Side-chain swaps in a minibinder against an HTH arsR-type domain-containing protein

The target is an HTH arsR-type domain-containing protein, possibly just one domain of it. The site considered here lies on its helices and mixes aromatic, aliphatic and polar side chains.

Target sequence: MATARLDATFAALADPTRRAILARLAQGEATVTELVAPFKLSQPAISKHLKVLEKAGLISRGRDAQKRPCRIAPEPLAEANEWLEKYRALWEANFERLDDLLEELKSAKKPKKG

Starting minibinder, 82 residues: SNFLARMIKKLISTASRILELAETPERKRALENFIRKYEKALRWAEGERDLVALDRAFRRIAEEAQRDIDELDKPVKAQINQ

Predicted starting complex, target first:
Amino acid sequence: MATARLDATFAALADPTRRAILARLAQGEATVTELVAPFKLSQPAISKHLKVLEKAGLISRGRDAQKRPCRIAPEPLAEANEWLEKYRALWEANFERLDDLLEELKSAKKPKKG
Amino acid sequence: SNFLARMIKKLISTASRILELAETPERKRALENFIRKYEKALRWAEGERDLVALDRAFRRIAEEAQRDIDELDKPVKAQINQ
């Protein structure tokens, strides 16, 4: 379950238009019509992007049947962030080990003065 | 802005500083090989725009670097190829 949702999140984020749509929705909800204006895409193209985002759970639609505003849903992004944090910690551990080696060699070469 | 490239640059930079202090030919060679390997990875990362590919590489390179650092961090054998 979590793995499939994570894969869908990364696939949805792999497109710059979809990332821009999410950035706009982070500022507040918007209808499809409102999203068409800032992008150089047709309404069917925008709707296709929105379907990908909705299937990944990254947006939801409002209950107003006429307007159907899109809202960002933060939970899949939070899950992706937790997963990325695992690998960020591994990178930081790698840097700490290299820094420790560097300091060890610097200490071994430091002249002792009495 | 490419986060993977920034991490690889930091690996290379730190390894280069360690190379300046390396005292044996064996350690120098290991660090030179490490740097050469990750310079190649850096050029790839700087040219890559596919976020799925970058995400996979971010994970793979982190794990690979861990193993490569294990090899650098192991004590030089106190054996005898003098």

All structures and binding outcomes here come from computation, and none is measured. Each step makes one swap in the best design so far and is compared with it. The starting design has no reliable predicted position on the target.

1. What does A65→H do in the binder's third helix? Result: It is predicted to impair binding. Histidine is larger and more polar than alanine, but neither version docks reliably, so contacts cannot explain the loss. Alanine stays.

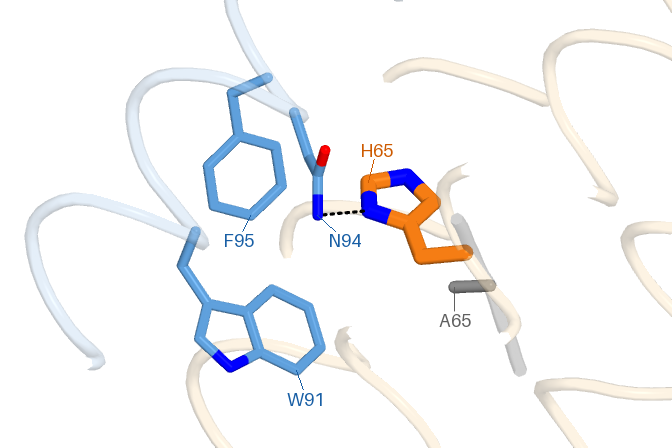
A65→H near target W91, N94 and F95, with the old side chain gray, the new one orange and target residues blue. Dashes in these pictures mark polar contacts in a single prediction; a bond that most other predictions lack is treated as absent in the text.

2. How does R17→H fare in the binder's first helix? Result: The prediction is about the same. A long, positive side chain becomes a shorter, mostly neutral ring, and the binder's placement remains uncertain. The swap is not kept.

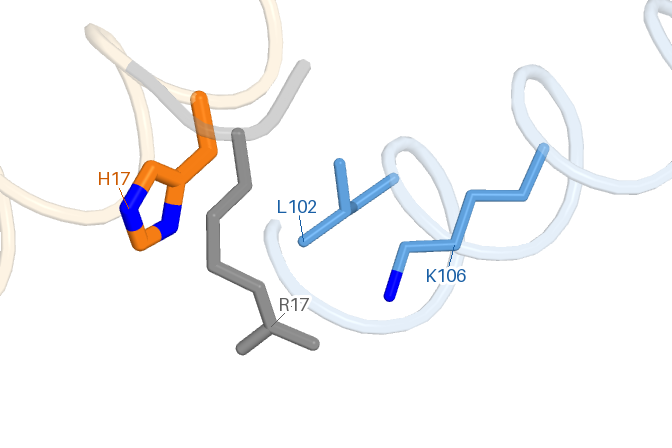
R17→H with target L102 and K106.

3. What follows from I18→M, also in the first helix? Result: Predicted binding hardly moves. Methionine is hydrophobic like isoleucine, though unbranched and more flexible, and neither gives a well-defined complex. Isoleucine stays.

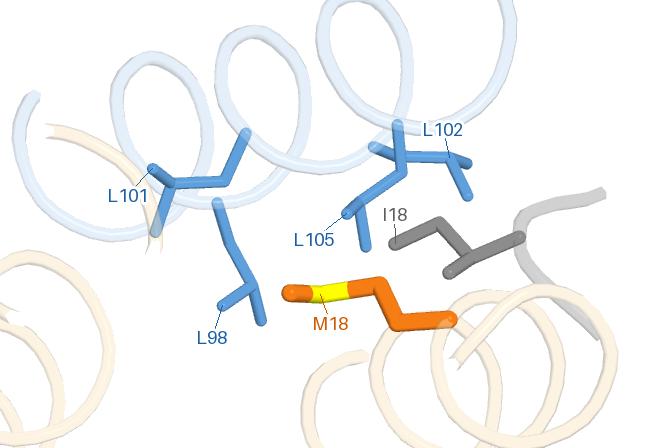
I18→M with target L98, L101, L102 and L105.

4. What about A62→S in the third helix? Result: The swap is computed to be roughly neutral. Serine adds a hydroxyl, but without a dependable docking no partner can be assigned to it. The starting design remains in place.

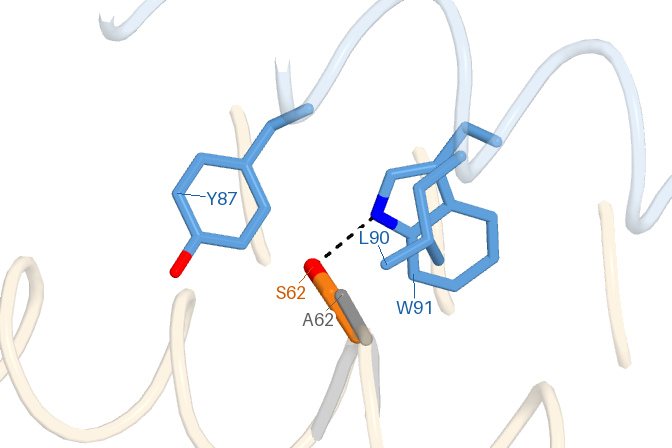
A62→S with target Y87, L90 and W91, the old binder overlaid on the new pose.

5. How does F58→M in the third helix compare? Result: It comes out about level. The binder has no settled placement with either the aromatic ring or the flexible chain, so the tie says little about what a docked binder needs here. Phenylalanine stays.

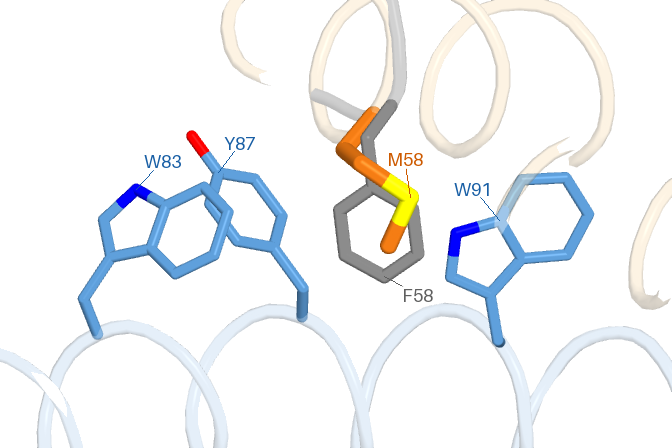
F58→M with target W83, Y87 and W91, the old binder overlaid on the new pose.

6. What does R59→M do in the third helix? Result: There is no clear predicted change. The positive charge goes, the side chain remains long, and the docking is still uncertain. The swap is set aside.

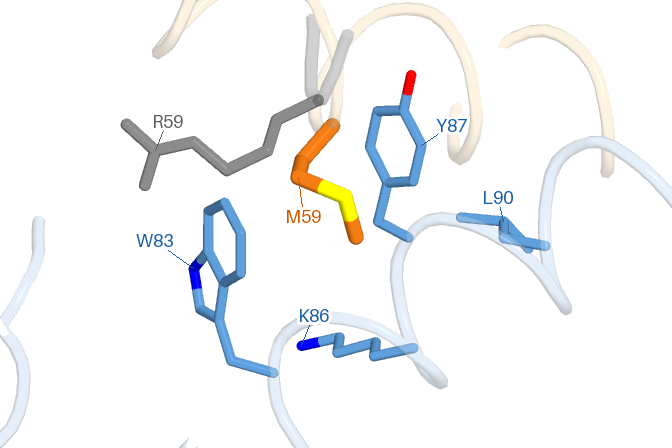
R59→M with target W83, K86, Y87 and L90.

7. What does R59→A do at the same position? Result: It brings a large predicted gain. The previously unplaced binder now docks in a defined way, with its A59 against target W83 and Y87. Since methionine also removes the charge and changes little, size is the likely cause: a methyl group may let the helix approach these rings where a long chain cannot. The swap is carried forward.

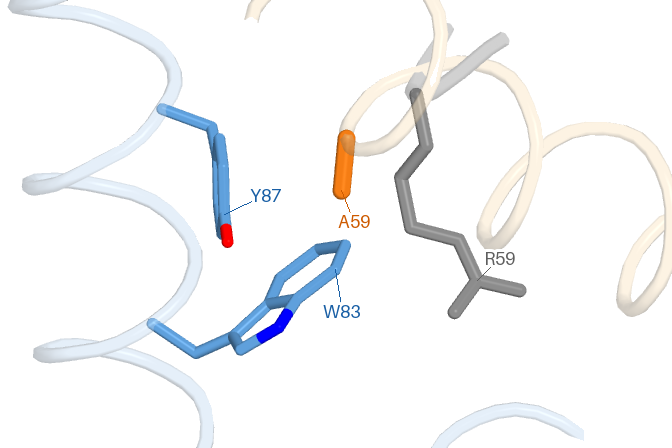
R59→A with target W83 and Y87.

8. How does D55→L fare, one turn earlier in the third helix? Result: The design is predicted to bind far better. Aspartate touches only target F10, whereas leucine lies against both F10 and W83. A hydrophobic side chain probably suits this aromatic patch better than a carboxylate, which is costly to remove from water. Binder V52 also gains contact with target F10, and binder E23 with target K109. L55 joins A59 in the best design so far.

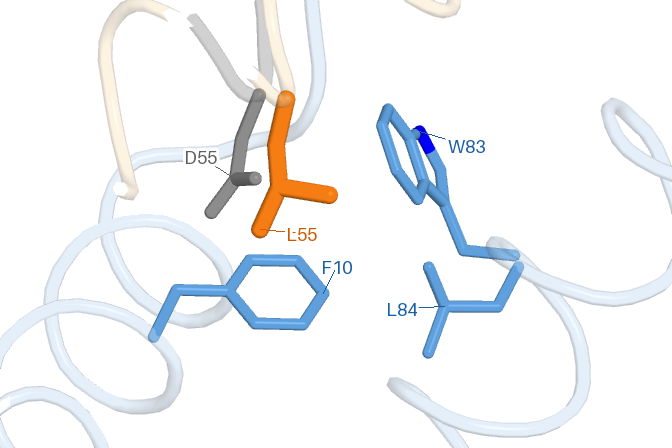
D55→L with target F10, W83 and L84.

9. What is the effect of K10→R in the first helix? Result: Predicted binding is essentially unchanged. Both side chains rest on target F95, and arginine adds a salt bridge to target D99. Water may compete with that charge pair enough to leave little net benefit. Lysine stays.

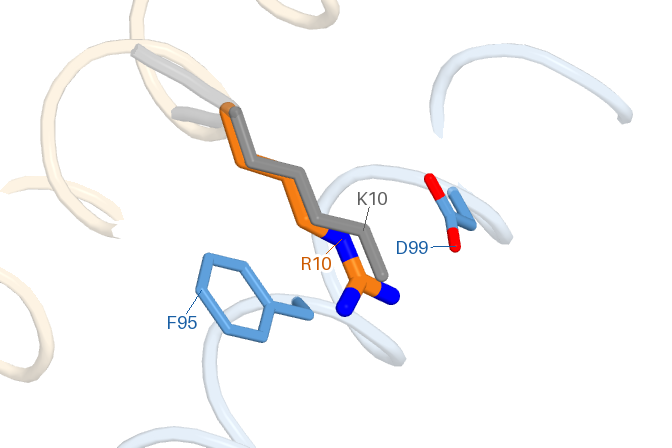
K10→R with target F95 and D99.

10. What happens with I61→L in the third helix? Result: The two designs come out about even. Either isomer meets target W91, suggesting some freedom in hydrophobic shape. Elsewhere, binder T14 gains contact with target L102, while binder L4 loses target W91. The swap is not kept.

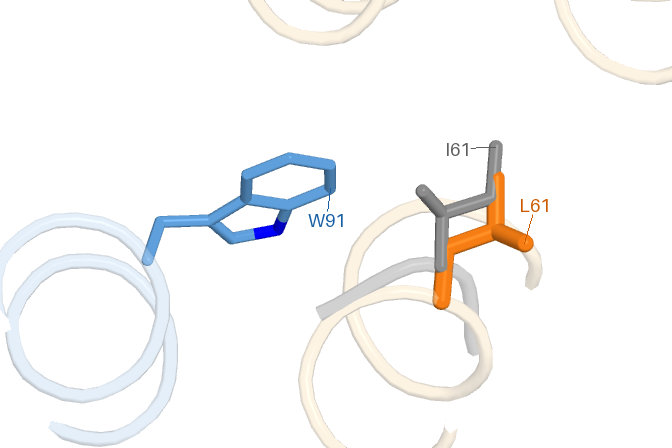
I61→L with target W91.

11. How does A59→L in the third helix compare? Result: It comes out far behind in the prediction. Leucine still touches target W83 and Y87, as alanine does, but binder L55 and F58 both lose contact with W83. The extra bulk probably holds these neighbors away from the target, which fits the poorer showing of arginine and methionine relative to alanine. A59 stays.

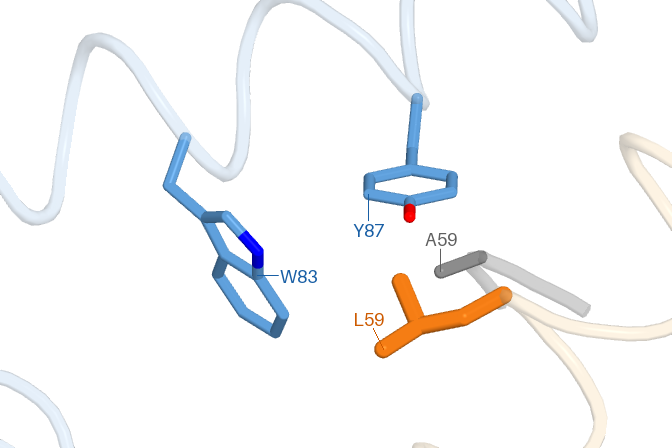
A59→L with target W83 and Y87.

12. What follows from F58→D in the third helix? Result: The predicted loss is large. Phenylalanine sits among target W83, Y87 and W91 and makes a backbone hydrogen bond to W91; aspartate has only a hydrogen bond to W91. Trading that aromatic packing for a charge is the likely cost. Binder F3 also replaces binder L4 against target W91, and binder E23 loses its salt bridge to target K109. Phenylalanine is retained.

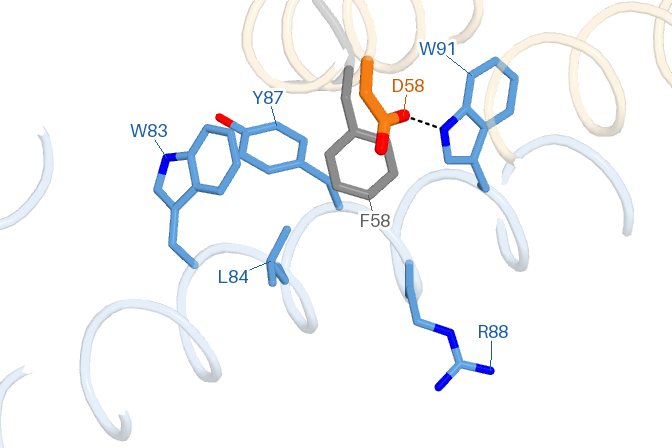
F58→D with target W83, L84, Y87, R88 and W91.

13. What does I69→N do, farther along the third helix? Result: It makes little predicted difference. Isoleucine lies against target N94, R97 and L98. Asparagine keeps the packing with the last two, hydrogen-bonds to the N94 backbone and adds a backbone hydrogen bond to R97. Binder R27, F34 and Q66 also gain contacts with target L105, L98 and N94, respectively. This partly polar patch seems to accept either chemistry. Isoleucine stays.

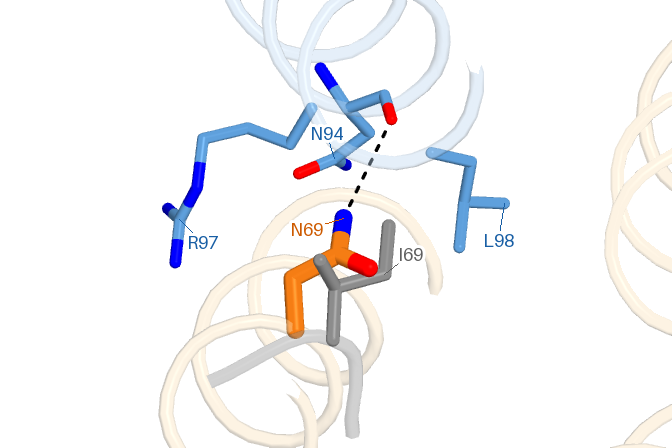
I69→N with target N94, R97 and L98.

14. How does L4→W fare near the start of the first helix? Result: It is computed to be strongly unfavorable. Leucine touches target W91, while tryptophan finds no consistent partner, and binder F58 loses target W83. The leucine contact also disappears in step 10 without a clear penalty, so the cost here may come from the large ring disturbing nearby packing. Leucine stays.

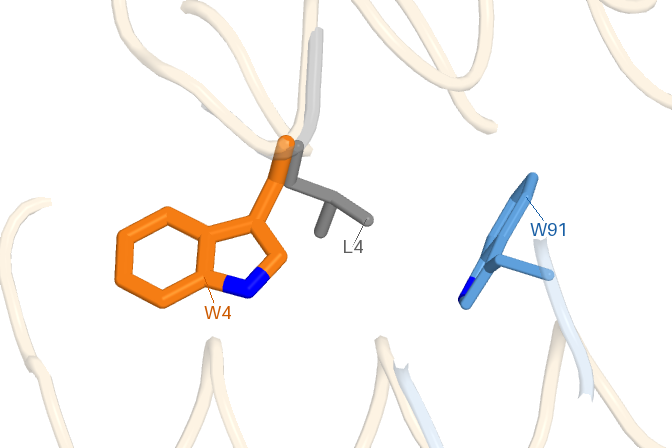
L4→W with target W91.

15. What is the effect of A62→R in the third helix? Result: The design is predicted to bind worse. Alanine fits against target L90 and W91, with a backbone hydrogen bond to N94. Arginine keeps these, reaches target Y87 and adds hydrogen bonds to N94 and the L90 backbone. However, binder E63 and Q66 lose their packing against target Y87 and L90, respectively. Crowding of these neighbors plausibly outweighs the new bonds, and alanine stays.

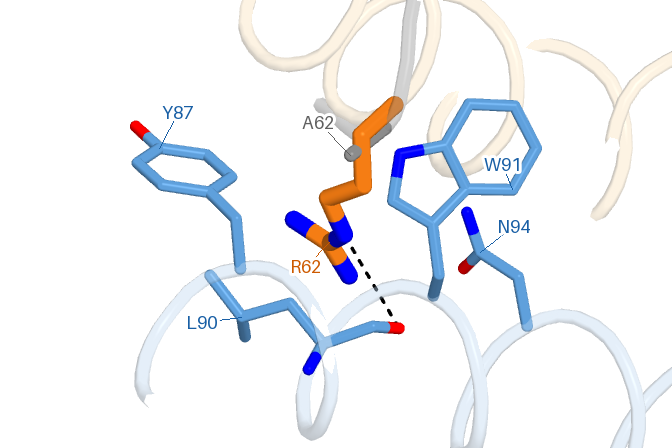
A62→R with target Y87, L90, W91 and N94.

16. What happens with D70→Q in the third helix? Result: The prediction barely shifts. Aspartate forms a salt bridge with target R97, which glutamine only grazes, while binder R27 gains contact with target L105. The bridge may contribute little, or the new contact may offset its loss. The swap is not kept.

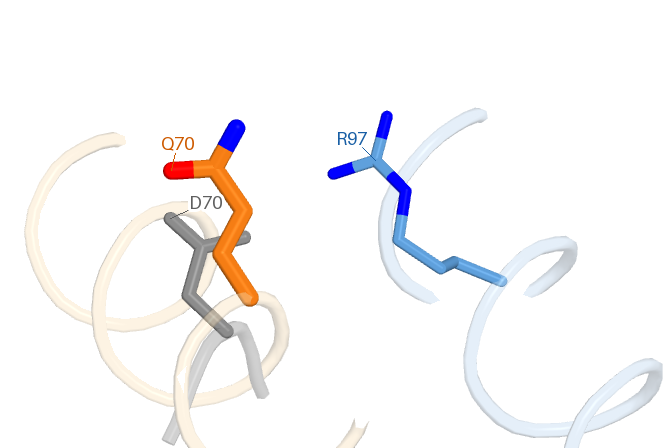
D70→Q with target R97.

17. How does L11→Y in the first helix compare? Result: It is about level in the prediction. Leucine contacts target W91 and F95; tyrosine also reaches target L98 and N94, hydrogen-bonding to the latter. Binder Q66 gains a backbone hydrogen bond to target R97, but binder M7 loses target F95, so the changes may cancel. Leucine stays.

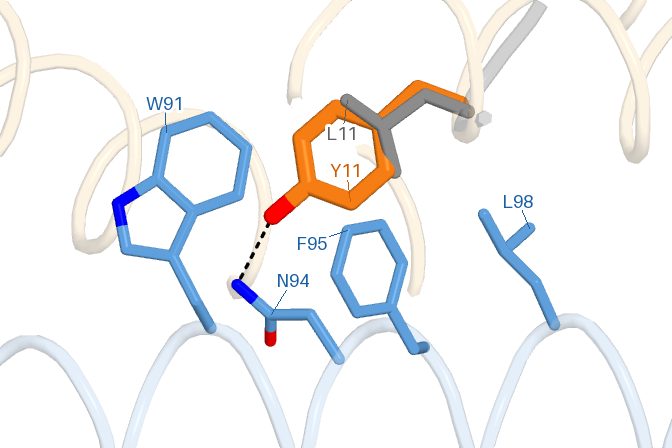
L11→Y with target W91, N94, F95 and L98.

18. What does M7→K do in the first helix? Result: The computed effect is close to neutral. Lysine lies against target W91 and F95 as methionine does, probably using its hydrocarbon stem. Binder E23 loses both its packing and its salt bridge with target K109, at no evident net cost. Methionine stays.

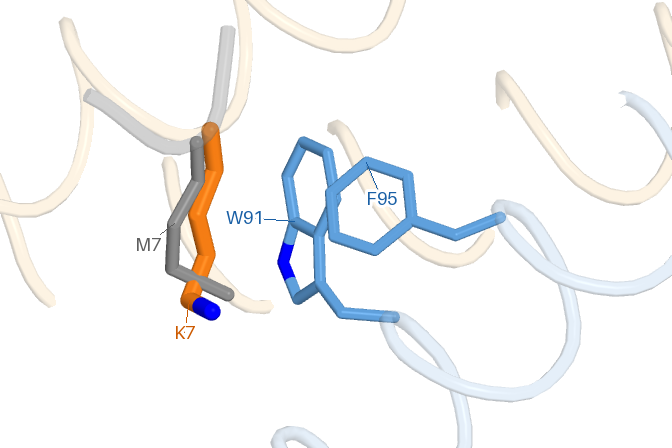
M7→K with target W91 and F95.

19. What follows from L21→Y at the end of the first helix? Result: Neither a gain nor a loss is clearly predicted. Leucine touches target L105, K106 and K109, with a backbone hydrogen bond to K109. Tyrosine keeps the first two and exchanges K109 for target L102, apparently an even trade. The swap is set aside.

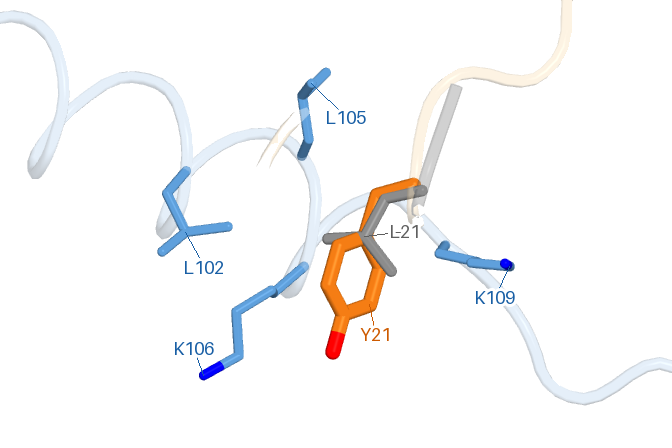
L21→Y with target L102, L105, K106 and K109.

The best design overall carries R59→A and D55→L and is predicted to bind far better than the start, with a well-defined modelled interface.

Final sequence: SNFLARMIKKLISTASRILELAETPERKRALENFIRKYEKALRWAEGERDLVALLRAFARIAEEAQRDIDELDKPVKAQINQ

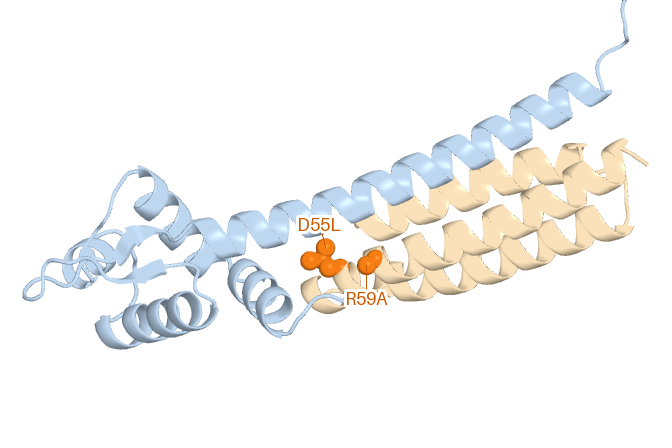
The final complex, with the target pale blue, the binder pale orange and the side chains from R59→A and D55→L as orange spheres.

The predictions favor a binder whose third helix fits closely against the target's aromatic residues. That means a hydrophobic leucine at binder position 55 for target F10 and W83, phenylalanine at 58 among target W83, Y87 and W91, and small alanines at 59 and 62. The first helix adds largely hydrophobic contacts along the target from W91 to K109. Binder positions 7, 10, 11, 21, 61, 69 and 70 each tolerate the one alternative tried, and added hydrogen bonds or salt bridges bring no clear predicted gain. The swaps to avoid, on these predictions, are bulky side chains at binder positions 59 and 62, aspartate at 55 or 58, tryptophan at 4 and, judging only from the undocked start, histidine at 65.